# Talking Through a Minibinder for the GTPase Obg

Our target is the Obg domain of the GTPase Obg from *Novosphingobium aromaticivorans*, and we meet it with a small designed protein, a minibinder.

Target sequence: MHFLDQAKIFIRSGQGGPGAVSFRREKYVEYGGPDGGDGGKGGDIIFEAVTGLNTLIDFRYAQHFKAQRGHGGAGKNRTGAGGNDLVIKVPVGTQVLDDDRETVLLDLTEAGQREILLRGGDGGRGNASYKTSTNRAPRQHGPGWPGEEMYVWLRLKLL

Starting binder sequence: ESEMEKYFKVVNEVEDYAEDILAKFGLQLPQQQVPYMTPEAFLEMLLNDLEKAIEDKEIFEEVKKEVKELFKEIVQ

A model of the two together, with the target as the first chain:
Amino acid sequence: MHFLDQAKIFIRSGQGGPGAVSFRREKYVEYGGPDGGDGGKGGDIIFEAVTGLNTLIDFRYAQHFKAQRGHGGAGKNRTGAGGNDLVIKVPVGTQVLDDDRETVLLDLTEAGQREILLRGGDGGRGNASYKTSTNRAPRQHGPGWPGEEMYVWLRLKLL
Amino acid sequence: ESEMEKYFKVVNEVEDYAEDILAKFGLQLPQQQVPYMTPEAFLEMLLNDLEKAIEDKEIFEEVKKEVKELFKEIVQ
């Protein structure tokens, strides 16, 4: 009988999207003012307990998980969309442990229980937000804040 | 440092580079669930994804060259 009750995986939440560098198109003016919007938030890493899974065997074949980066900002002060969250489905009764294999970070005991473990990074600022009286056409932007990343152990007791 | 940790450092660096490039074109790298594989197989998979995402062939070829060079530096 093969009994698999643990797996080590690497997880990454999404980086925030970059702020836009953009300028308005204005009639009879060579250079318009800045109008680049902010980037979107990166996607989170979420664990969900489900009843359709009984083992951790799939985690022997998928071991690196990354949520989506936030979308970049756009002209006309448009904020970028957030990146999609990554939901990692595990059997009911799965514990998520730190890399030390001792510290319990999450204990997923009920079907449908969802827990955010890693939060995505905030979006970067668009060039419109850098405008000052002395820098009326800024070309600066934020690249987006990094997400989080870590190794975790998944543990499931099988009968 | 384990072989898994060495491999995932390669995956992370290449993914970050790919995301920076795709952002310039308003494109997104999809959320990733990477199987355990050789680093060379991962590179090939990613380059196929980048070819689909980057419409300009000349830009894709330059990105491909840069990603391959980064890969060599990492695995030496």
């Amino acid at each position: 009988m093969h009994f698999l009750d643990q797996a080590k995986i690497f997880i990454r939440s999404g980086q925030g999207g970059p702020g836009a560098v953009s300028f308005r198109r204005e009639k009879y003016v060579e250079y318009g003012g800045p109008d680049g919007g902010d980037g979107g938030k990166g996607g989170d890493i979420i664990f969900e307990a489900v009843t359709g899974l009984n083992t951790l065997i799939d985690f022997r074949y998928a071991q690196h998980f990354k949520a989506q980066r936030g979308h970049g900002g756009a002209g006309k002060n448009r904020t970028g969309a957030g990146g999609n969250d990554l939901v990692i489905k595990v059997p009911v009764g799965t514990q998520v442990l730190d890399d030390d294999r001792e510290t319990v970070l999450l204990d997923l005991t009920e079907a449908g229980q969802r827990e955010i473990l890693l939060r995505g990074g905030d979006g970067g600022r668009g060039n419109a937000s850098y405008k000052t009286s002395t820098n009326r056409a800024p070309r600066q932007h934020g690249p987006g804040w990094p997400g989080e990343e870590m190794y975790v152990w998944l543990r499931l007791k099988l009968l | 440092e384990s072989e898994m940790e060495k491999y995932f450092k390669v995956v992370n660096e290449v993914e970050d580079y790919a995301e920076d490039i795709l952002a310039k074109f308003g494109l997104q790298l999809p959320q990733q669930q990477v199987p355990y594989m050789t680093p060379e197989a991962f590179l090939e998979m990613l380059l196929n994804d980048l070819e689909k995402a980057i419409e300009d062939k000349e830009i894709f070829e330059e990105v491909k060259k840069e990603v391959k060079e980064l890969f060599k530096e990492i695995v030496q």

Everything I say about structure or binding is computed from models, and none of it has been tested at the bench.

## Helix 1 across Arg12 and Lys66

We begin on the binder's first helix, with a mutant carrying Asp16Ser and Glu19Lys. As for this pair, the binder ends up binding far worse, by prediction, and the starting design remains the incumbent. In the incumbent, Asp16 forms a salt bridge with the target's Arg12, while Glu19 forms one with the target's Lys66 and rests against Arg69. In the mutant, the model finds no docked arrangement it trusts, so the new contacts can't be read. A likely reason is charge: serine has none to offer Arg12, and Lys19 brings a positive charge to a positive neighborhood. The two mutations come together, so neither can be blamed alone.

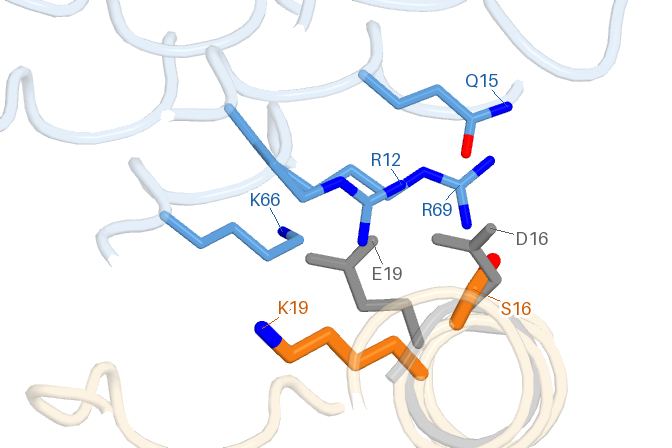
Asp16Ser and Glu19Lys laid onto the earlier design's pose, with the old side chains in gray, the new ones in orange and target residues including Arg12, Lys66 and Arg69 in blue. Only one of the repeated predictions is pictured each time, with dashes for its possible hydrogen bonds; the text goes by what most predictions agree on, which may be fewer bonds.

The next mutant stays on this helix and puts in two tyrosines, Asn12Tyr and Glu19Tyr. With both in place, the overall complex seems far more loosely bound in the model, and the incumbent holds. Before the change, Asn12 sits against the target's Phe10 and Arg12 and hydrogen-bonds to His64, and Glu19 makes its salt bridge to Lys66. Afterwards the predicted pose is again too uncertain to interpret. Tyrosine is bulkier than asparagine and lacks glutamate's negative charge, so either position could plausibly be at fault.

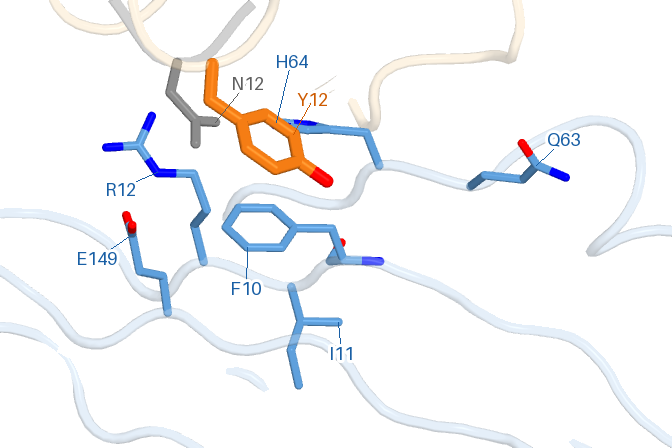
Asn12Tyr and Glu19Tyr laid onto the earlier design's pose, near the target's Phe10, Arg12, His64 and Glu149.

## Helix 1 and the loop near Arg69

Now a mutant that reaches into the loops: Glu15Asp on helix 1, Gln28Met in the loop that follows it, and Pro35Phe just past the strand. When it comes to this trio, predicted binding to the target gets far worse, and the incumbent is unchanged. Glu15 starts with a salt bridge to the target's Arg12 and contact with Lys66; the shorter Asp15 keeps only the Lys66 contact. Gln28 starts with a hydrogen bond to the backbone of Arg69 and contact with His71; Met28, which can't replace that bond, lies against Gln68 and His71. Residue 35 does no more than graze Tyr61 and Ala62 in either form. Lost polar contacts probably contribute, but the three mutations can't be separated.

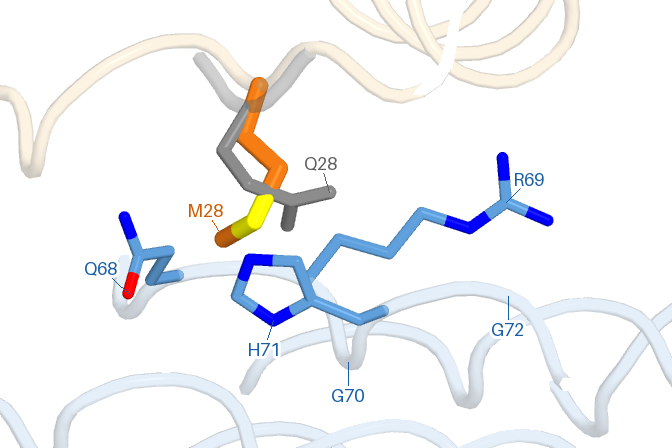
Gln28Met, close to the target's Gln68, Arg69 and His71.

Back on helix 1, a single mutation, Asn12Lys. The substitution is roughly neutral with respect to predicted affinity for the target, so the incumbent carries on. Asn12 gives up its hydrogen bond to His64 and its contact with Phe10. In return, Lys12 forms a salt bridge with the target's Glu149 and still touches Arg12. My inference is that the new charge pair roughly pays for what is lost, even with Arg12 so close by.

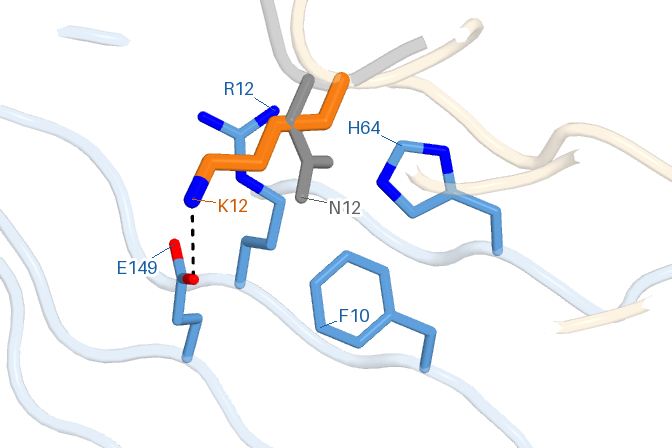
Asn12Lys, with the target's Phe10, Arg12, His64 and Glu149.

Here is Glu19Tyr again, this time by itself. Following Glu19Tyr, predicted binding to the target is greatly reduced, and we keep the incumbent. This one is informative because nothing else changes. Glu19 pairs with Lys66 and rests against Arg69; with Tyr19, the model no longer commits to a docked pose. Tyrosine has size and an aromatic ring but no negative charge for Lys66, which is the simplest explanation. It also means that the earlier double tyrosine mutant tells us little about position 12.

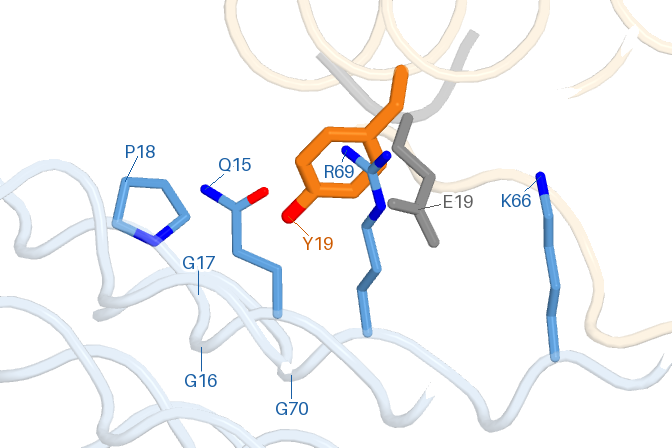
Glu19Tyr, beside the target's Pro18, Lys66 and Arg69.

The next mutant combines Asp16Arg on the helix with Gln28Asn and Leu29Phe in the loop. As for these three, the binder ends up binding far worse in the prediction, and the incumbent stays. Asp16 had a salt bridge with the target's Arg12, and an arginine there sets positive against positive. Gln28 had its hydrogen bond to the backbone of Arg69, while Leu29 only brushed Gln68. No reliable pose emerges, so the fate of each contact is unknown. Charge repulsion at position 16 is a reasonable suspect, though not a proven one.

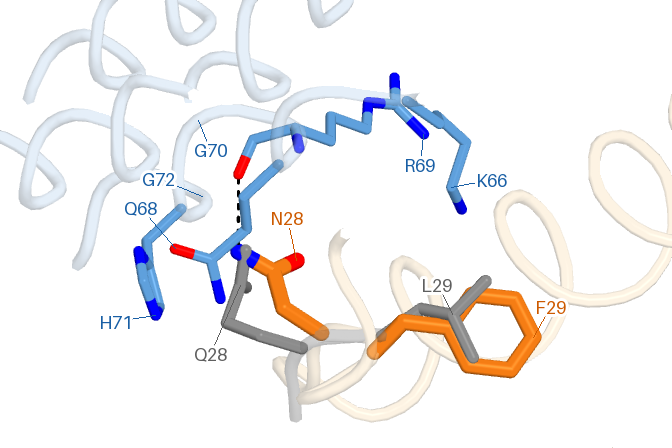
Gln28Asn and Leu29Phe, near the target's Gln68, Arg69 and His71.

## Helix 1 at Arg12, Lys8 and Tyr151

At position 15 we now try Glu15Tyr alone. With Glu15Tyr, the overall complex seems about as tightly bound as before, by prediction, and the incumbent is retained. That may surprise you, because the salt bridge to the target's Arg12 disappears and Tyr15 makes only slight contact with Arg12, His64 and Lys66. Elsewhere, though, the binder's Asn12 gains a hydrogen bond to Arg12 and Gln28 gains one to the backbone of Gly70, while Gln31 loses its bond to the backbone of Asp85. Perhaps these shifts offset one another. Either way, the model tolerates losing this particular salt bridge.

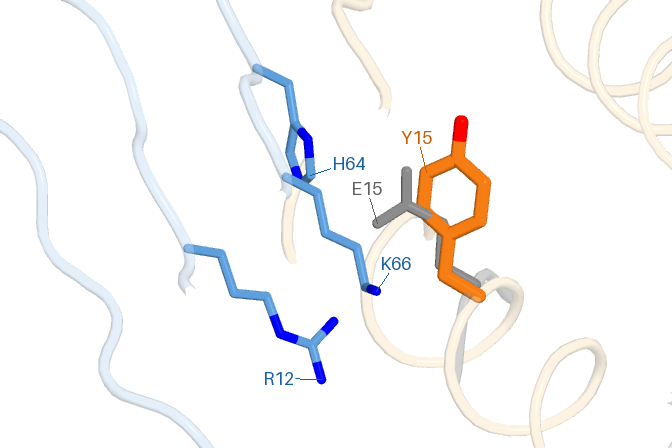
Glu15Tyr, with the target's Arg12, His64 and Lys66.

Near the start of the helix comes Glu5Phe. Now, when it comes to Glu5Phe, predicted binding to the target gets worse, and the incumbent keeps its place. Glu5 pairs with the target's Lys8 and rests against Tyr151, despite having the like-charged Asp99 nearby. Phe5 covers both Lys8 and Tyr151, but it can't form a salt bridge. So the extra aromatic surface probably doesn't make up for the lost charge pair. The binder's Gln28 also loses its hydrogen bond to the backbone of Arg69.

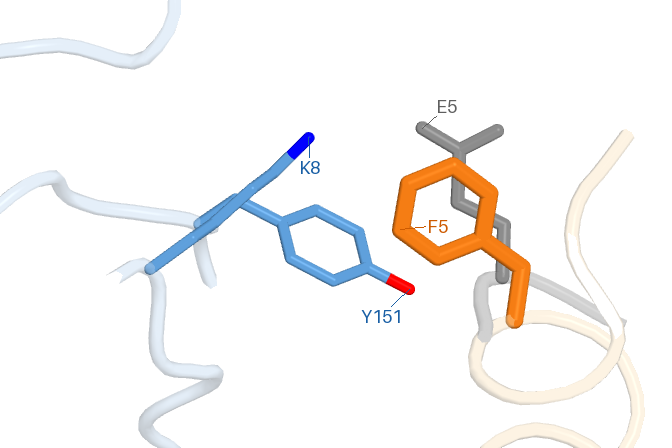
Glu5Phe, against the target's Lys8 and Tyr151.

## Helix 3, away from the target

We jump to the far end of the chain for Val75Thr, on helix 3. The Val75Thr substitution enhances predicted affinity for the target, so this mutant becomes the new incumbent. Neither valine nor threonine has any steady contact with the target. The change swaps a greasy side chain for a polar one of similar size, but the contacts give no explanation for the gain.

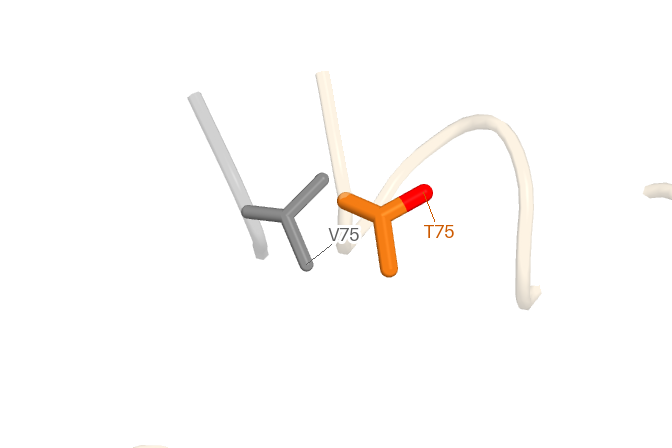
Val75Thr on helix 3, with no target residue close enough to be drawn.

## Helix 1, the loop and the strand

On top of Val75Thr we now place three mutations: Glu19Val, Gln28Arg and, on the binder's strand, Gln33Glu. Following these, predicted binding to the target is greatly reduced, and the incumbent stands. Glu19 again gives up its salt bridge with Lys66. Gln28, which touches Gln68 and His71 and hydrogen-bonds to the backbone of Arg69, becomes a positive residue beside a positive one. Gln33 had been lying against Phe65 and Leu86. The model offers no dependable pose. Removing a negative charge and adding a positive one near Lys66 and Arg69 would plausibly hurt, but the shares can't be divided.

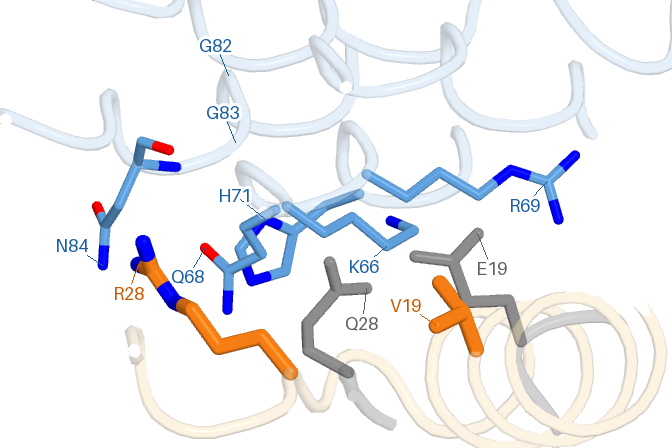
Glu19Val and Gln28Arg laid onto the earlier design's pose, near the target's Lys66, Gln68, Arg69 and His71.

The following mutant trims three side chains: Glu5Ala, Glu15Asp and Val34Ala. As for this set, the binder ends up binding far worse, according to the model, and the incumbent remains. Ala5 loses the salt bridge with the target's Lys8 and only skims Tyr151. Asp15 still has a salt bridge, but with Lys66 instead of Arg12. Ala34 keeps its backbone hydrogen bonds with Gln63 and His64 yet loses its side-chain contact with His64. Contacts from the binder's Met4, Phe8 and Val11 thin out too. Smaller side chains covering less of the target is a fair reading, with no single mutation isolated.

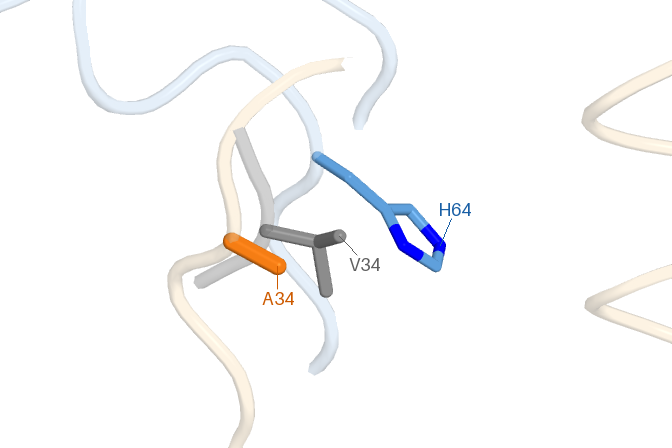
Val34Ala, facing the target's His64.

## The strand at Phe65, Leu86 and Val87

Two mutations now, Glu13Lys on helix 1 and Gln33Arg on the strand. With both, the overall complex seems more tightly bound by prediction, and we have a new incumbent. Residue 13 makes no steady contact with the target before or after. Arg33 keeps Gln33's place against Phe65 and Leu86 and adds a hydrogen bond to the backbone of Val87. That extra bond is a plausible source of the gain, but Glu13Lys came along with it, so credit stays open.

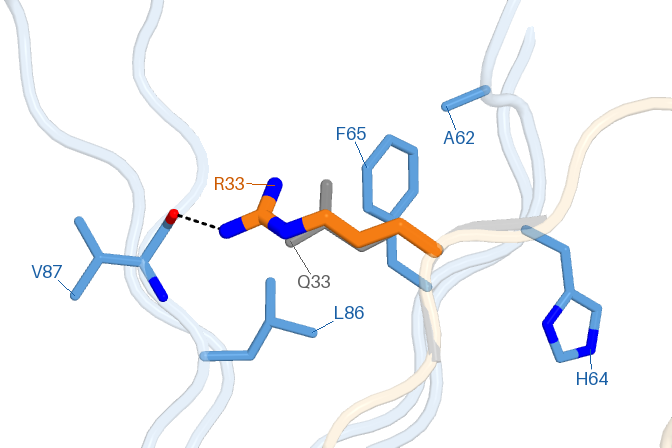
Gln33Arg, beside the target's Phe65, Leu86 and Val87.

From there, one mutation at the same strand position: Arg33Glu. When it comes to Arg33Glu, predicted binding to the target gets worse, and the incumbent holds. Glu33 still rests against Phe65 and Leu86, but the hydrogen bond to the backbone of Val87 is gone. Since only this residue changes, the comparison favors arginine over glutamate here, and the missing bond is the likeliest reason.

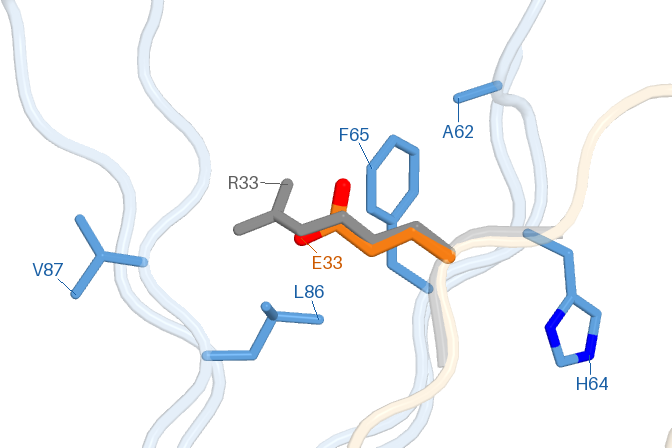
Arg33Glu, beside the target's Phe65, Leu86 and Val87.

Next, Phe8Met on helix 1 together with Arg33Tyr on the strand. This double substitution strongly reduces predicted affinity for the target, and the incumbent is kept. Met8 touches the same four target residues as Phe8 did: Phe10, Gln63, His64 and Tyr151. Tyr33 leans on Ala62 and Phe65, losing Leu86 and the bond to Val87. Nearby, the binder's Gln32 loses its backbone pairing with Lys66. The losses around the strand probably matter, but giving up the aromatic ring at position 8 may matter as well.

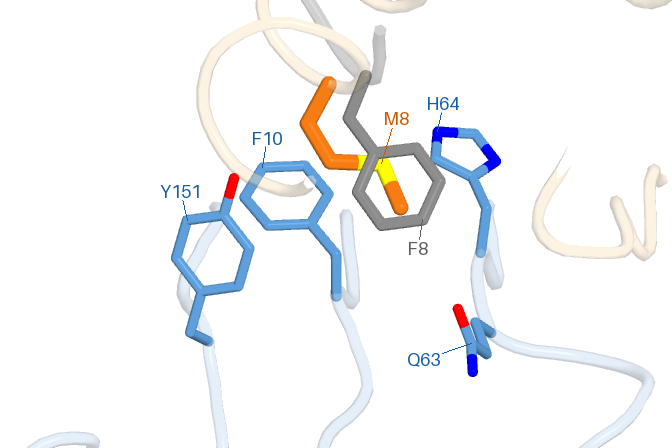
Phe8Met, among the target's Phe10, Gln63, His64 and Tyr151.

## The loops flanking the strand

Just after the strand, we try Tyr36Leu alone. Following Tyr36Leu, predicted binding to the target is greatly reduced, and the incumbent is unchanged. Yet Tyr36 merely grazes the target's Gln63, and Leu36 merely grazes Gln63 and Tyr61. The binder's Met4 and Ala23 even pick up contacts, with Gln63 and Pro18. The contacts don't account for so large a drop.

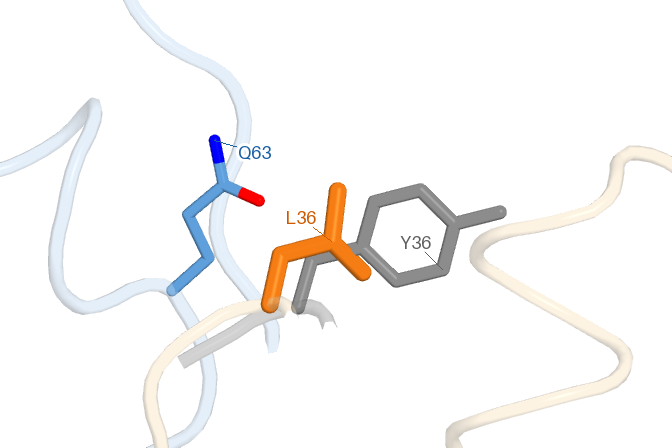
Tyr36Leu, near the target's Gln63.

Now Tyr36Leu returns in company, with Gln31Thr in the loop before the strand and Leu70Ala on helix 3. As for this combination, the binder ends up binding better in the prediction, and it becomes the incumbent. Thr31 gives up Gln31's hydrogen bonds to the backbone of Asn84 and Asp85, but sits against Ala67, Asn84 and Leu86. Leu36 now lies firmly against Gln63, and its own backbone hydrogen-bonds to that residue. Residue 70 has no steady target contact in either form. The same leucine that fails alone is acceptable here, so its effect seems to depend on its surroundings. Which partner makes the difference, we can't say.

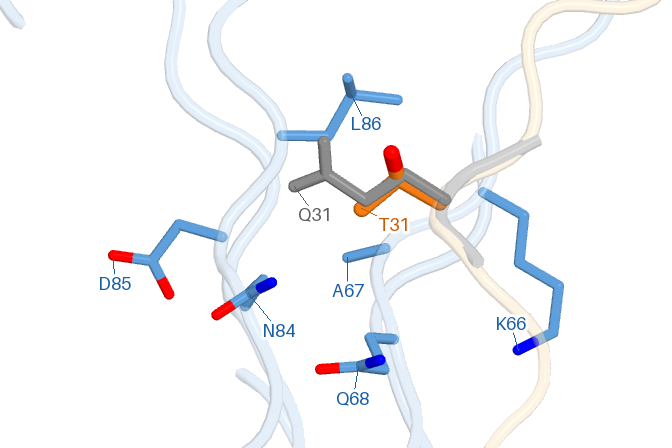
Gln31Thr, near the target's Ala67, Asn84, Asp85 and Leu86.

## Helix 1 and the strand at Lys66

Here the mutant carries Glu15Arg on the helix and Gln32Glu on the strand. With these two, the overall complex seems far more loosely bound in the model, and the incumbent stays. Glu15 had its salt bridge with Arg12 and its contact with Lys66; Gln32 touches Lys66 and pairs with it backbone to backbone. No convincing pose survives the change. An arginine facing Arg12 and Lys66 invites repulsion, which is a sensible suspicion, though Gln32Glu may share the blame.

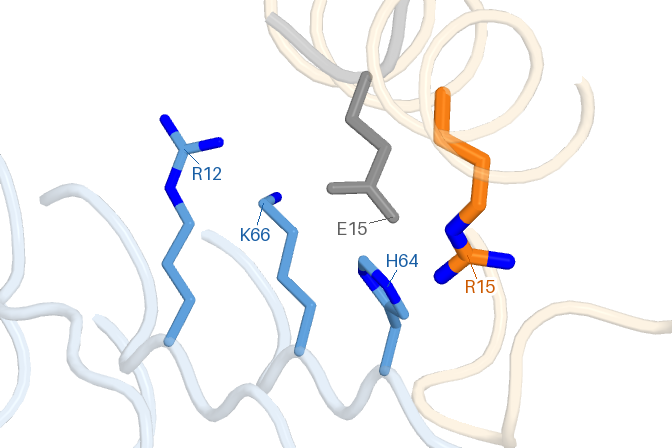
Glu15Arg, facing the target's Arg12, His64 and Lys66.

## The design we end with

So the overall best is the incumbent from the Gln31Thr, Tyr36Leu and Leu70Ala mutant, which also carries Val75Thr, Glu13Lys and Gln33Arg. It is predicted to bind far better than the starting design.

Final binder sequence: ESEMEKYFKVVNKVEDYAEDILAKFGLQLPTQRVPLMTPEAFLEMLLNDLEKAIEDKEIFEEVKKEVKEAFKEITQ

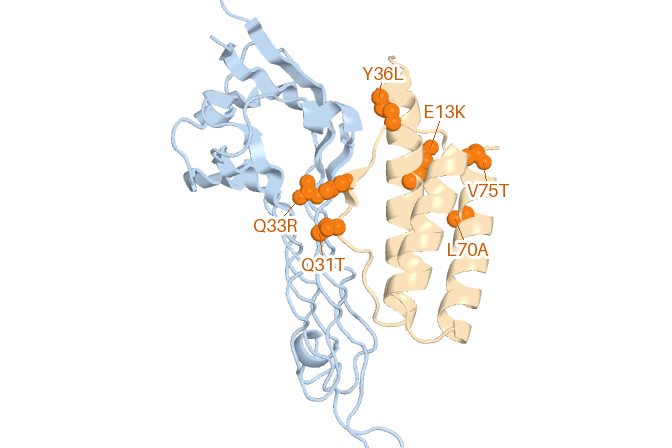
The whole final complex, with the target in pale blue, the binder in pale orange and the side chains that differ from the start shown as orange spheres.

## What this target wants from a binder

The predictions favor a first helix that brings negative charge to the target's basic residues. Glu19, facing Lys66, has the clearest support: tyrosine alone is costly there, and lysine and valine appear only in mutants that fare badly. Glu5, facing Lys8, is preferred over phenylalanine. Asp16, facing Arg12, looks worth keeping, though it changes only alongside other residues. Position 15 is more forgiving, since tyrosine does about as well as glutamate, but arginine is best avoided on present evidence. Position 12 accepts either asparagine or lysine.

Between these charges, Phe8 covers Phe10, Gln63, His64 and Tyr151, and keeping it is the cautious choice, as methionine was tried only in a pair. On the strand, position 33 favors a long, positive arginine that rests against Phe65 and Leu86 and reaches the backbone of Val87; glutamate is weaker there. Val34 seems worth keeping for its contact with His64, with the same caution about combined changes. In the loop, every replacement of Gln28 sits in a mutant that does poorly, so glutamine is the safer option, not a proven need.

Two cautions remain. Leucine at position 36 is predicted to hurt alone and to be acceptable in company, so a mutation's value can depend on its background. And Val75Thr helps in the model without touching the target, so contacts alone don't tell the whole story.